A nanobody against a LytTR family regulator

The target is a LytTR family transcriptional regulator from Butyrivibrio sp., possibly a single domain of it: MITFPFVGGERGIEPENIIYVQTDRRLNVFHVSEGEKEVQYRLYKKLDEIEGTLLPYGFVRCHRSYLINLRYVAKVSNYLLTLKTGEAFTIPRARYKWVKEQYVSWKNVDDTHSVLSGEWSGFE

The starting binder is a nanobody: EVQLVESGGGLVQPGGSLRLSCTTSTSLSSSRRDGWYRQAPGKQRELVASINSNGFKIYADSMKGRFTISRDNARNTVFLEMNNLTTEDTAVYYCNALIRVGIDIFEQYWGQGTQVTVSS

Predicted starting complex, target first:
């Protein structure tokens, strides 16, 4: 559990429940899975600092505005990162090889841990 | 509250086709993401296909080229066209929707499931 000073109040979040973090102007929006809900929390902190905090928990900076939890990634292919939850993000050409290497490395380690709602993969 | 109503399941021969439908039974104006999941006996529930509010589609690799997800926004209905079915496609199919219920809150809703059985 990591405690963040979110707008509206301090809250502890399990890193495994953070799906991704997205920059929105001066704030970073945490997209968090909470049971049957996805809830957004906002934080006044640079994404570089957030990345440093979350890096040990299997996050990848696929874009200057996006920090993604590799646990939720279904596929990295054709400059696109696709989540098991149904979102997709374009990966800049300059970062694509590195992001794919991070995903492949994560997937080899994570094969010993079950994903929450089961295992799936795929992209059209 | 929001209800998802599935239809179109049943018994079909190998190589056959089915079209699943998922209709929201209450007046929903928007969904951020809709999808189909399936669960075979003794297996974990797995994503089959999803479609987001921008029309972007995701398919599991094993369904690629055989299944098509689509959405009719006017009727609040999401479809799964399933072609060239095999016995390995036998499962309960669940529709799922992620719907905005507050400014920063989205809630998942599940249908009751519809049985698809592929058997000769």

The site takes in the target's strands and loop between His31 and Arg42, parts of the stretch from Lys75 to Ala88, and the tail from Glu119 to Glu124. Numbering runs sequentially along each chain, following no antibody scheme. All structures and outcomes here are model predictions, and none comes from an experiment. Each candidate is compared with its parent, the best design so far, beginning with a nanobody that the model cannot place reliably on the target.

1. With R33Y in CDR1 and D104N in CDR3, does predicted binding go up, go down or stay flat? Down. Each swap removes a charge from the binder, but neither parent nor candidate settles into a dependable pose, so contacts cannot explain the drop.

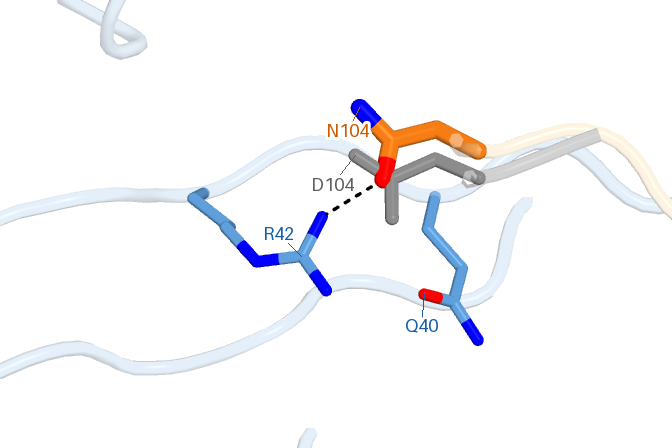
D104N near the target's Gln40 and Arg42, with the old side chain in gray, the new one in orange and target residues in blue. In every panel, a dashed line is a polar contact in that particular model; the text follows the consensus of the predictions, so the two can differ.

2. The candidate with Q108R in CDR3 and its parent are predicted to bind about equally: true or false? False; the candidate does far better, and a definite pose appears. Arg108 forms a salt bridge with the target's Glu38, while its backbone hydrogen-bonds to that of the target's Glu36. A positive side chain plausibly suits this acidic stretch better than neutral glutamine. This candidate becomes the parent.

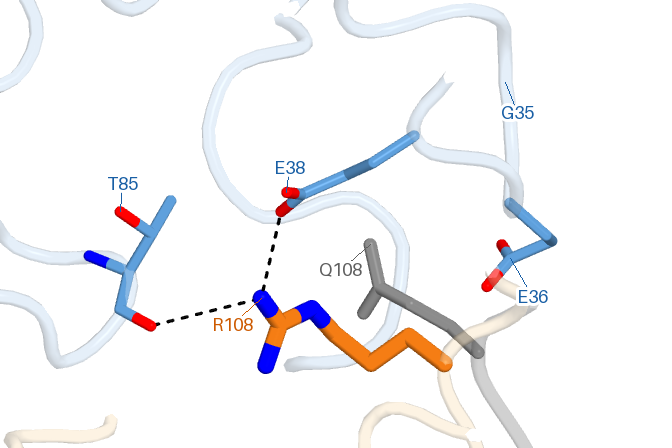
Q108R with the target's Gly35, Glu36, Glu38 and Thr85.

3. Following S50I in CDR2, how does modelled binding compare with the parent's? It is worse. Ser50 hydrogen-bonds to the backbone of the target's Gly86, whereas isoleucine can only rest against that residue. The pose moves, the binder's Asn52 takes up a bond to Gly86, and its Tyr37 loses one to the target's Lys84 backbone. The small hydroxyl seems to fit this exposed backbone better than a branched hydrocarbon.

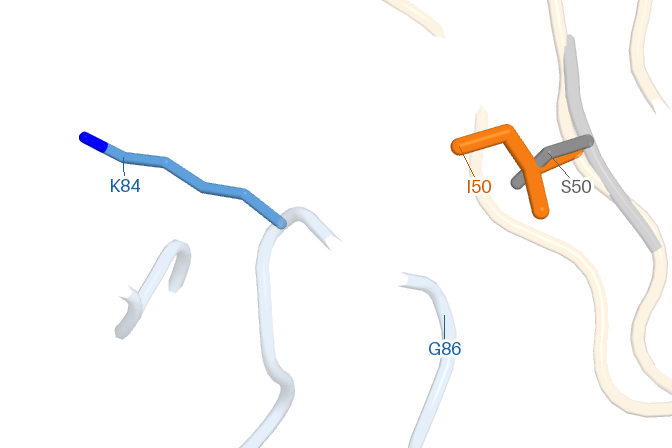
S50I by the target's Lys84 and Gly86, with the old binder superposed on the new pose.

4. Is predicted binding up, down or flat after R33N? Far down, with no reliable pose left. The parent's Arg33 forms salt bridges with the target's Glu38 and Glu87, hydrogen-bonds to the Thr85 backbone and lies against Gly86 and Glu87. Asparagine probably has too little reach, as well as no charge, to do this work.

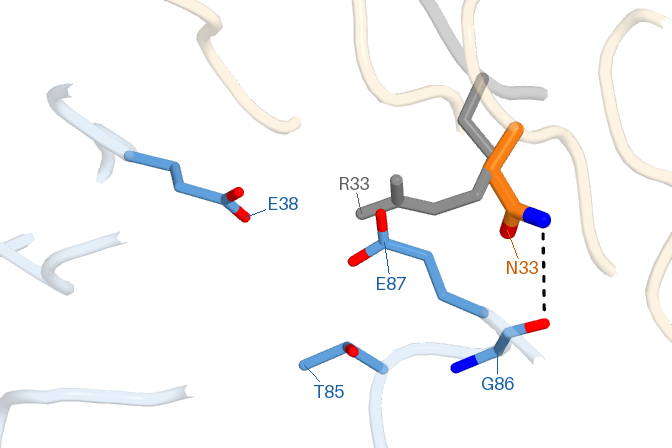
R33N among the target's Glu38, Thr85, Gly86 and Glu87.

5. Is it true that F56P in CDR2 with F106I in CDR3 leaves modelled binding about the same? No; it is far worse, and the pose is lost. Phe56 only grazes the target's Ala88, while Phe106 pairs its backbone with the target's Glu38 and leans on Gln40. That makes F106I a natural suspect, though proline could also distort CDR2.

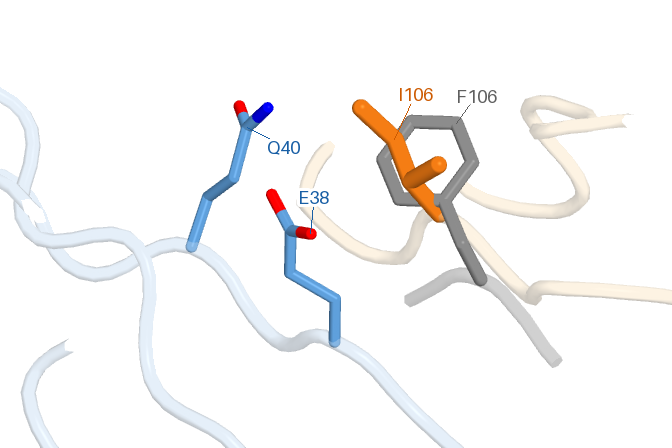
F106I beside the target's Glu38 and Gln40.

6. How does a candidate carrying S50N and F106Y compare with the parent? It is predicted to bind far worse and cannot be placed with confidence. Asparagine is polar but larger than the serine that bonds to the target's Gly86, and tyrosine adds a hydroxyl to the ring beside the target's Gln40. Either swap, or both, could be responsible.

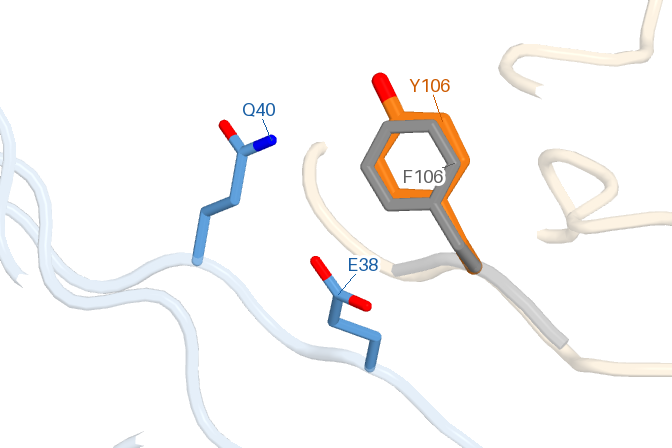
F106Y next to the target's Glu38 and Gln40.

7. Pair F106I with F56T instead: up, down or flat? Predicted binding falls steeply, again without a settled pose. Proline is therefore not needed for the collapse. Suspicion of Ile106 grows, but both candidates also give up the binder's Phe56 ring, so the cause remains open.

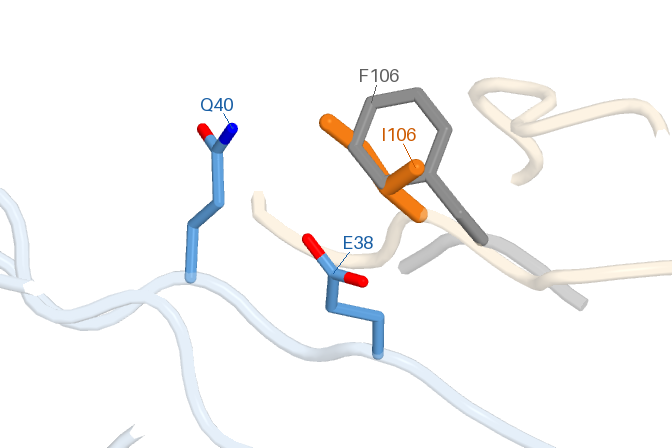
F106I with the target's Glu38 and Gln40.

8. True or false: L98N and F106Y, both in CDR3, give about the parent's predicted binding? False; it is far worse, although a pose survives. Tyr106 keeps phenylalanine's contacts, but Asn98 only brushes the target's Glu38 and Glu87, where Leu98 sat firmly against Glu38. The binder gains some contacts, including a salt bridge from Arg108 to the target's Glu87, while its Ile58 and Asp61 lose hold of the target's Glu87 and Lys75. The shorter side chain at 98 may contribute to the loss.

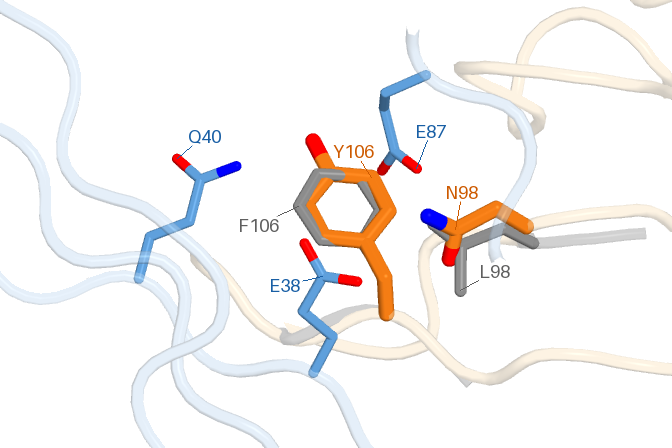
F106Y and L98N with the target's Glu38, Gln40 and Glu87.

9. Following L98F alone, how does the binder fare? Its computed binding is far worse than the parent's, with no trustworthy pose. Phenylalanine is hydrophobic like leucine, but its broad, rigid ring may not fit where leucine meets the target's Glu38.

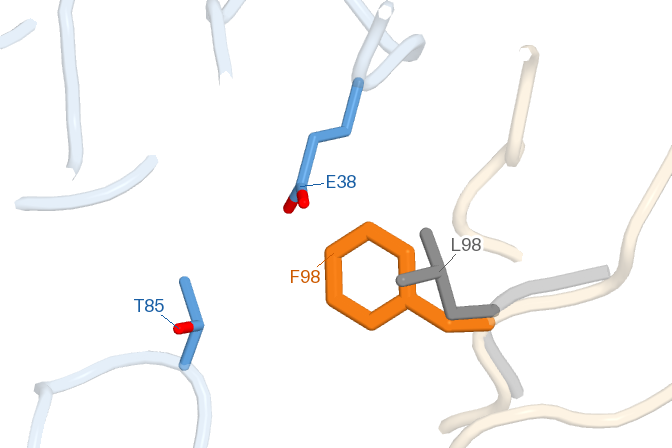
L98F near the target's Glu38 and Thr85.

10. Does predicted binding rise, fall or hold with F106Y and E107D in CDR3? It falls. Tyr106 retains the backbone bond to the target's Glu38 but now leans on that residue instead of Gln40. Asp107 gains a salt bridge with the target's Lys37 and gives up Glu107's contact with Glu36. A new salt bridge, then, does not guarantee a better design.

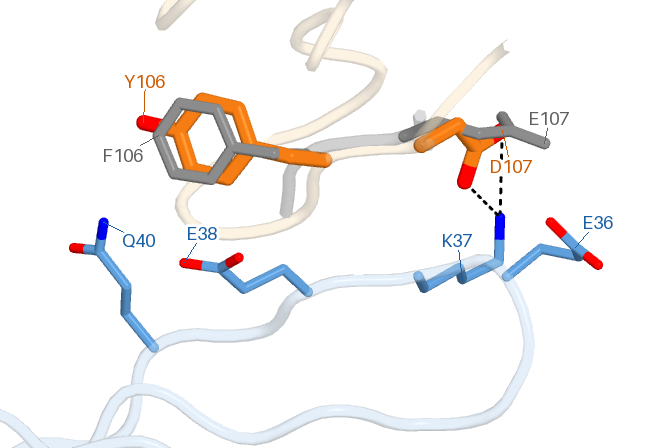
F106Y and E107D along the target's Glu36, Lys37, Glu38 and Gln40.

11. Suppose we say that Y59G in CDR2 with R108S leaves predicted binding unchanged: true or false? False; it is worse. Gly59 loses tyrosine's faint contact with the target's Lys75. Ser108 keeps the backbone bond to the target's Glu36 but cannot form the salt bridge to Glu38. The pose shifts, and the binder's Arg32 gains a salt bridge with the target's Glu87. Losing Arg108 probably costs something, though glycine may also loosen CDR2.

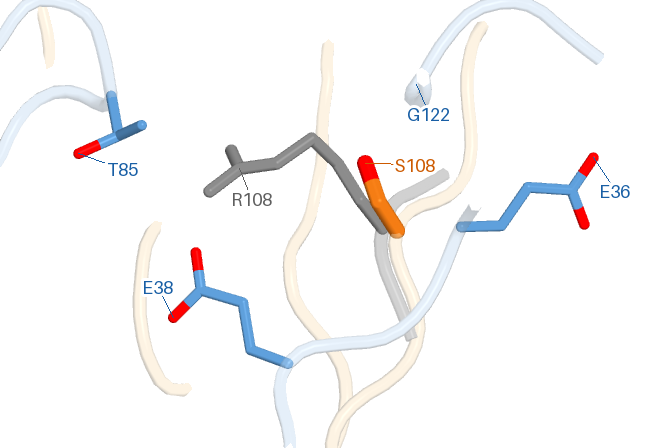
R108S with the target's Glu36, Glu38, Thr85 and Gly122.

12. After V101I and E107Q in CDR3, how does the candidate compare with its parent? It is predicted to bind better. Ile101 reaches the target's Lys37, where valine made no lasting contact. Gln107 still lies against the target's Glu36 and adds hydrogen bonds to its backbone and to Lys37. The binder's Leu47 and Ser50 also close onto the target's Gly86, and Arg108 onto Phe123. Extra reach and one less negative charge beside Glu36 may both help. This candidate is the new parent.

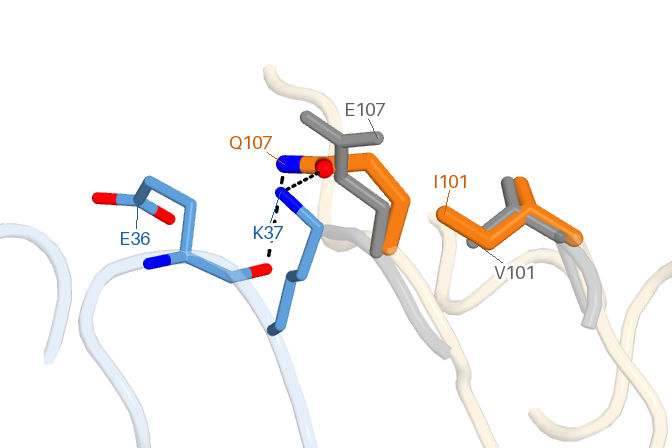
E107Q and V101I with the target's Glu36 and Lys37.

13. With R33S and the CDR3 swap I105V, is modelled binding up, down or flat? Sharply down, and the pose dissolves. Serine cannot span the distance from the target's Glu38 to Glu87 as Arg33 does, and valine offers less surface than Ile105 to the target's Lys37 and Val39. The result echoes R33N, though valine's share is unknown.

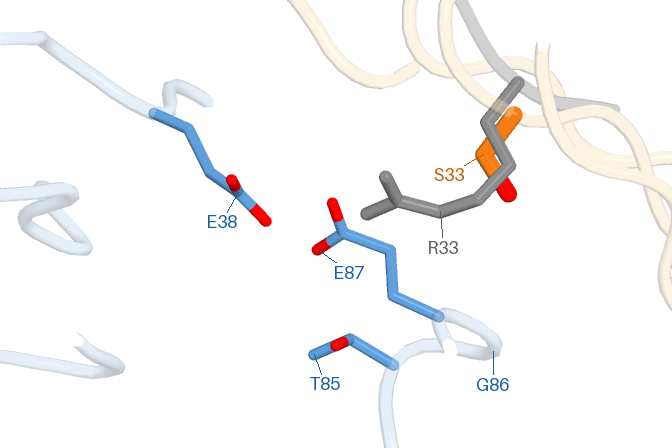
R33S facing the target's Glu38, Thr85, Gly86 and Glu87.

14. R33E with D104K is predicted to bind about as well as the parent: true or false? False; it does far worse and has no dependable pose. The parent's Arg33 pairs with the target's Glu38 and Glu87, and its Asp104 with the target's Arg42. Reversing both charges would put like against like at each spot, a likely source of repulsion.

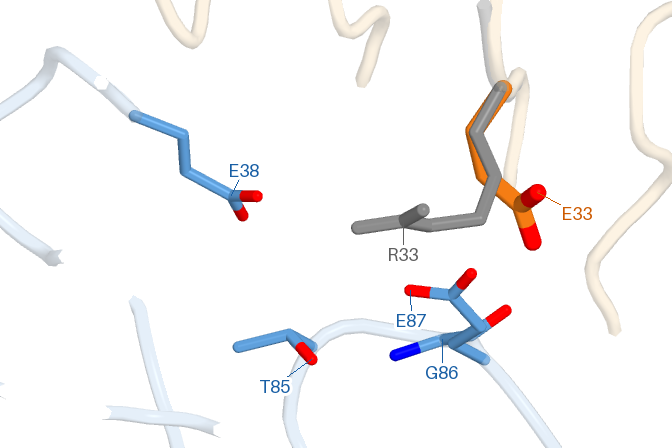
R33E by the target's Glu38, Thr85, Gly86 and Glu87, with the candidate overlaid on the parent's pose.

15. Following I58T in CDR2, where does predicted binding stand? About level with the parent's. Thr58 keeps isoleucine's contact with the target's Ala88 but not with Glu87, and the binder's Trp110 leaves the target's Gly122. Those contacts appear to matter little. The parent keeps Ile58.

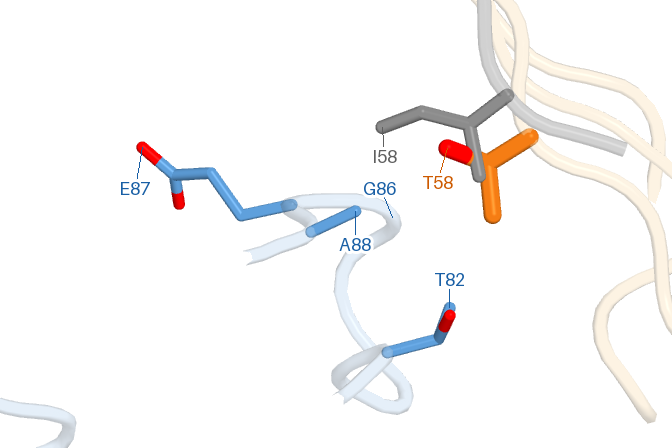
I58T beside the target's Thr82, Gly86, Glu87 and Ala88.

16. Up, down or flat after D104T and Q107W? Far down in the prediction. Thr104 preserves the backbone pairing and side-chain contact with the target's Gln40 but loses the salt bridge to Arg42. Trp107 covers the target's Glu36 and Lys37 and hydrogen-bonds to Glu36, yet lacks glutamine's bonds to the Glu36 backbone and Lys37. Added bulk seems a poor trade for these polar links, though the two swaps cannot be judged separately.

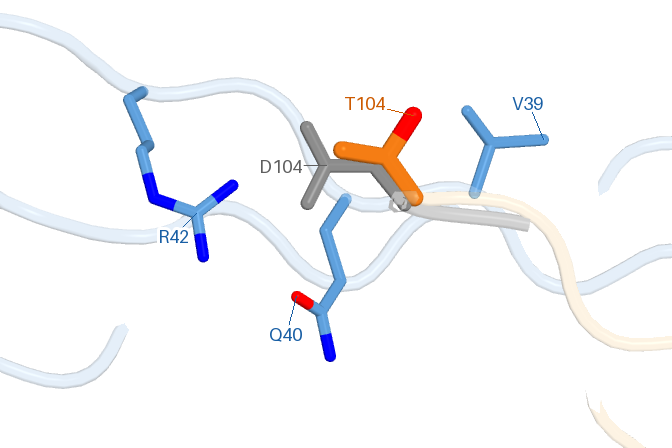
D104T with the target's Val39, Gln40 and Arg42.

17. Is it true that R32K in CDR1 with L98R leaves computed binding about equal to the parent's? No; the candidate binds better in the model. Lys32 forms a salt bridge with the target's Glu38, where Arg32 paired with Glu87. Arg98 trades leucine's contact with Glu38 for a hydrogen bond to the target's Thr85 backbone, while the binder's Arg33 loses that bond and both its salt bridges. In the framework, Tyr37 meets the target's Trp120, and Gln44 meets Gly122 and Phe123. A long, flexible, positive side chain may suit position 98 in a way that asparagine and phenylalanine do not, but the credit belongs to the pair. Both swaps carry forward.

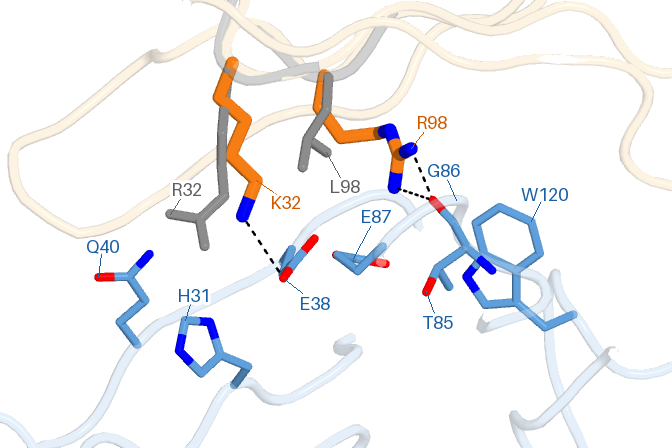
L98R and R32K with target residues including Glu38, Thr85, Gly86, Glu87 and Trp120.

18. Following I105P, how does the candidate compare with the parent? Its predicted binding is far worse, and no firm pose remains. Ile105 rests on the target's Lys37 and Val39, between two binder residues whose backbones pair with the target's strand. Proline probably both reduces that contact and bends CDR3 out of alignment.

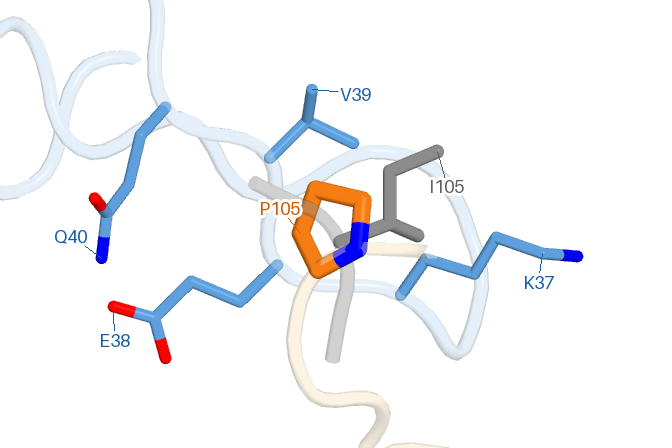
I105P along the target's Lys37, Glu38, Val39 and Gln40, with the candidate overlaid on the parent's pose.

The best design overall is candidate 17, carrying R32K, L98R, V101I, E107Q and Q108R. It has a confidently modelled interface and is predicted to bind far better than the start.

Its sequence is: EVQLVESGGGLVQPGGSLRLSCTTSTSLSSSKRDGWYRQAPGKQRELVASINSNGFKIYADSMKGRFTISRDNARNTVFLEMNNLTTEDTAVYYCNARIRIGIDIFQRYWGQGTQVTVSS

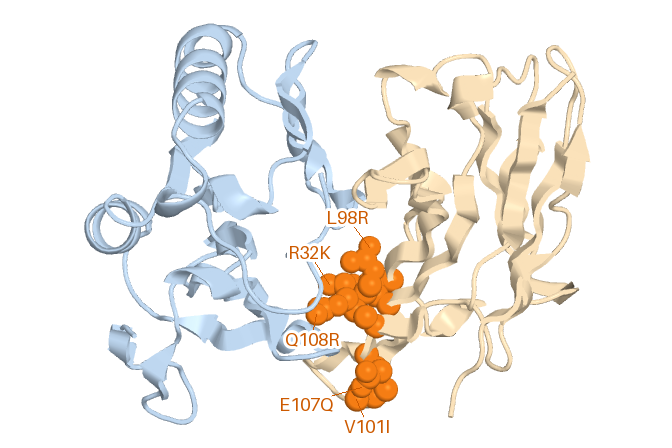
The final complex, with the target in pale blue, the binder in pale orange and side chains that differ from the start as orange spheres.

So what does this target want from a binder? The predictions favor a CDR3 that runs alongside its strand, with the backbones of binder residues 104, 106 and 108 bonded to the target's Gln40, Glu38 and Glu36. Along that stretch they favor an acid at 104 for the target's Arg42, isoleucines at 101 and 105 against Lys37, phenylalanine at 106 and a neutral amide at 107. Arginine at 108 is the one gain traced to a single swap, and in the final model its salt bridge is with the target's Glu119.

Around the target's Glu38 and its Thr85 to Glu87 stretch, the predictions favor long, positive side chains at binder positions 32, 33 and 98, with a small hydroxyl at 50 for the Gly86 backbone. Position 58 tolerates threonine. The framework completes the modelled interface: Tyr37, Gln44, Arg45 and Trp110 hold the target's tail, and Asp61 pairs with its Lys75.

The predictions argue against shortening Arg33, or placing isoleucine at 50, phenylalanine at 98 or proline at 105. On the weaker evidence of paired swaps, they also discourage replacing Phe106, removing the acid at 104, or turning either of the charges at 33 and 104 into its opposite.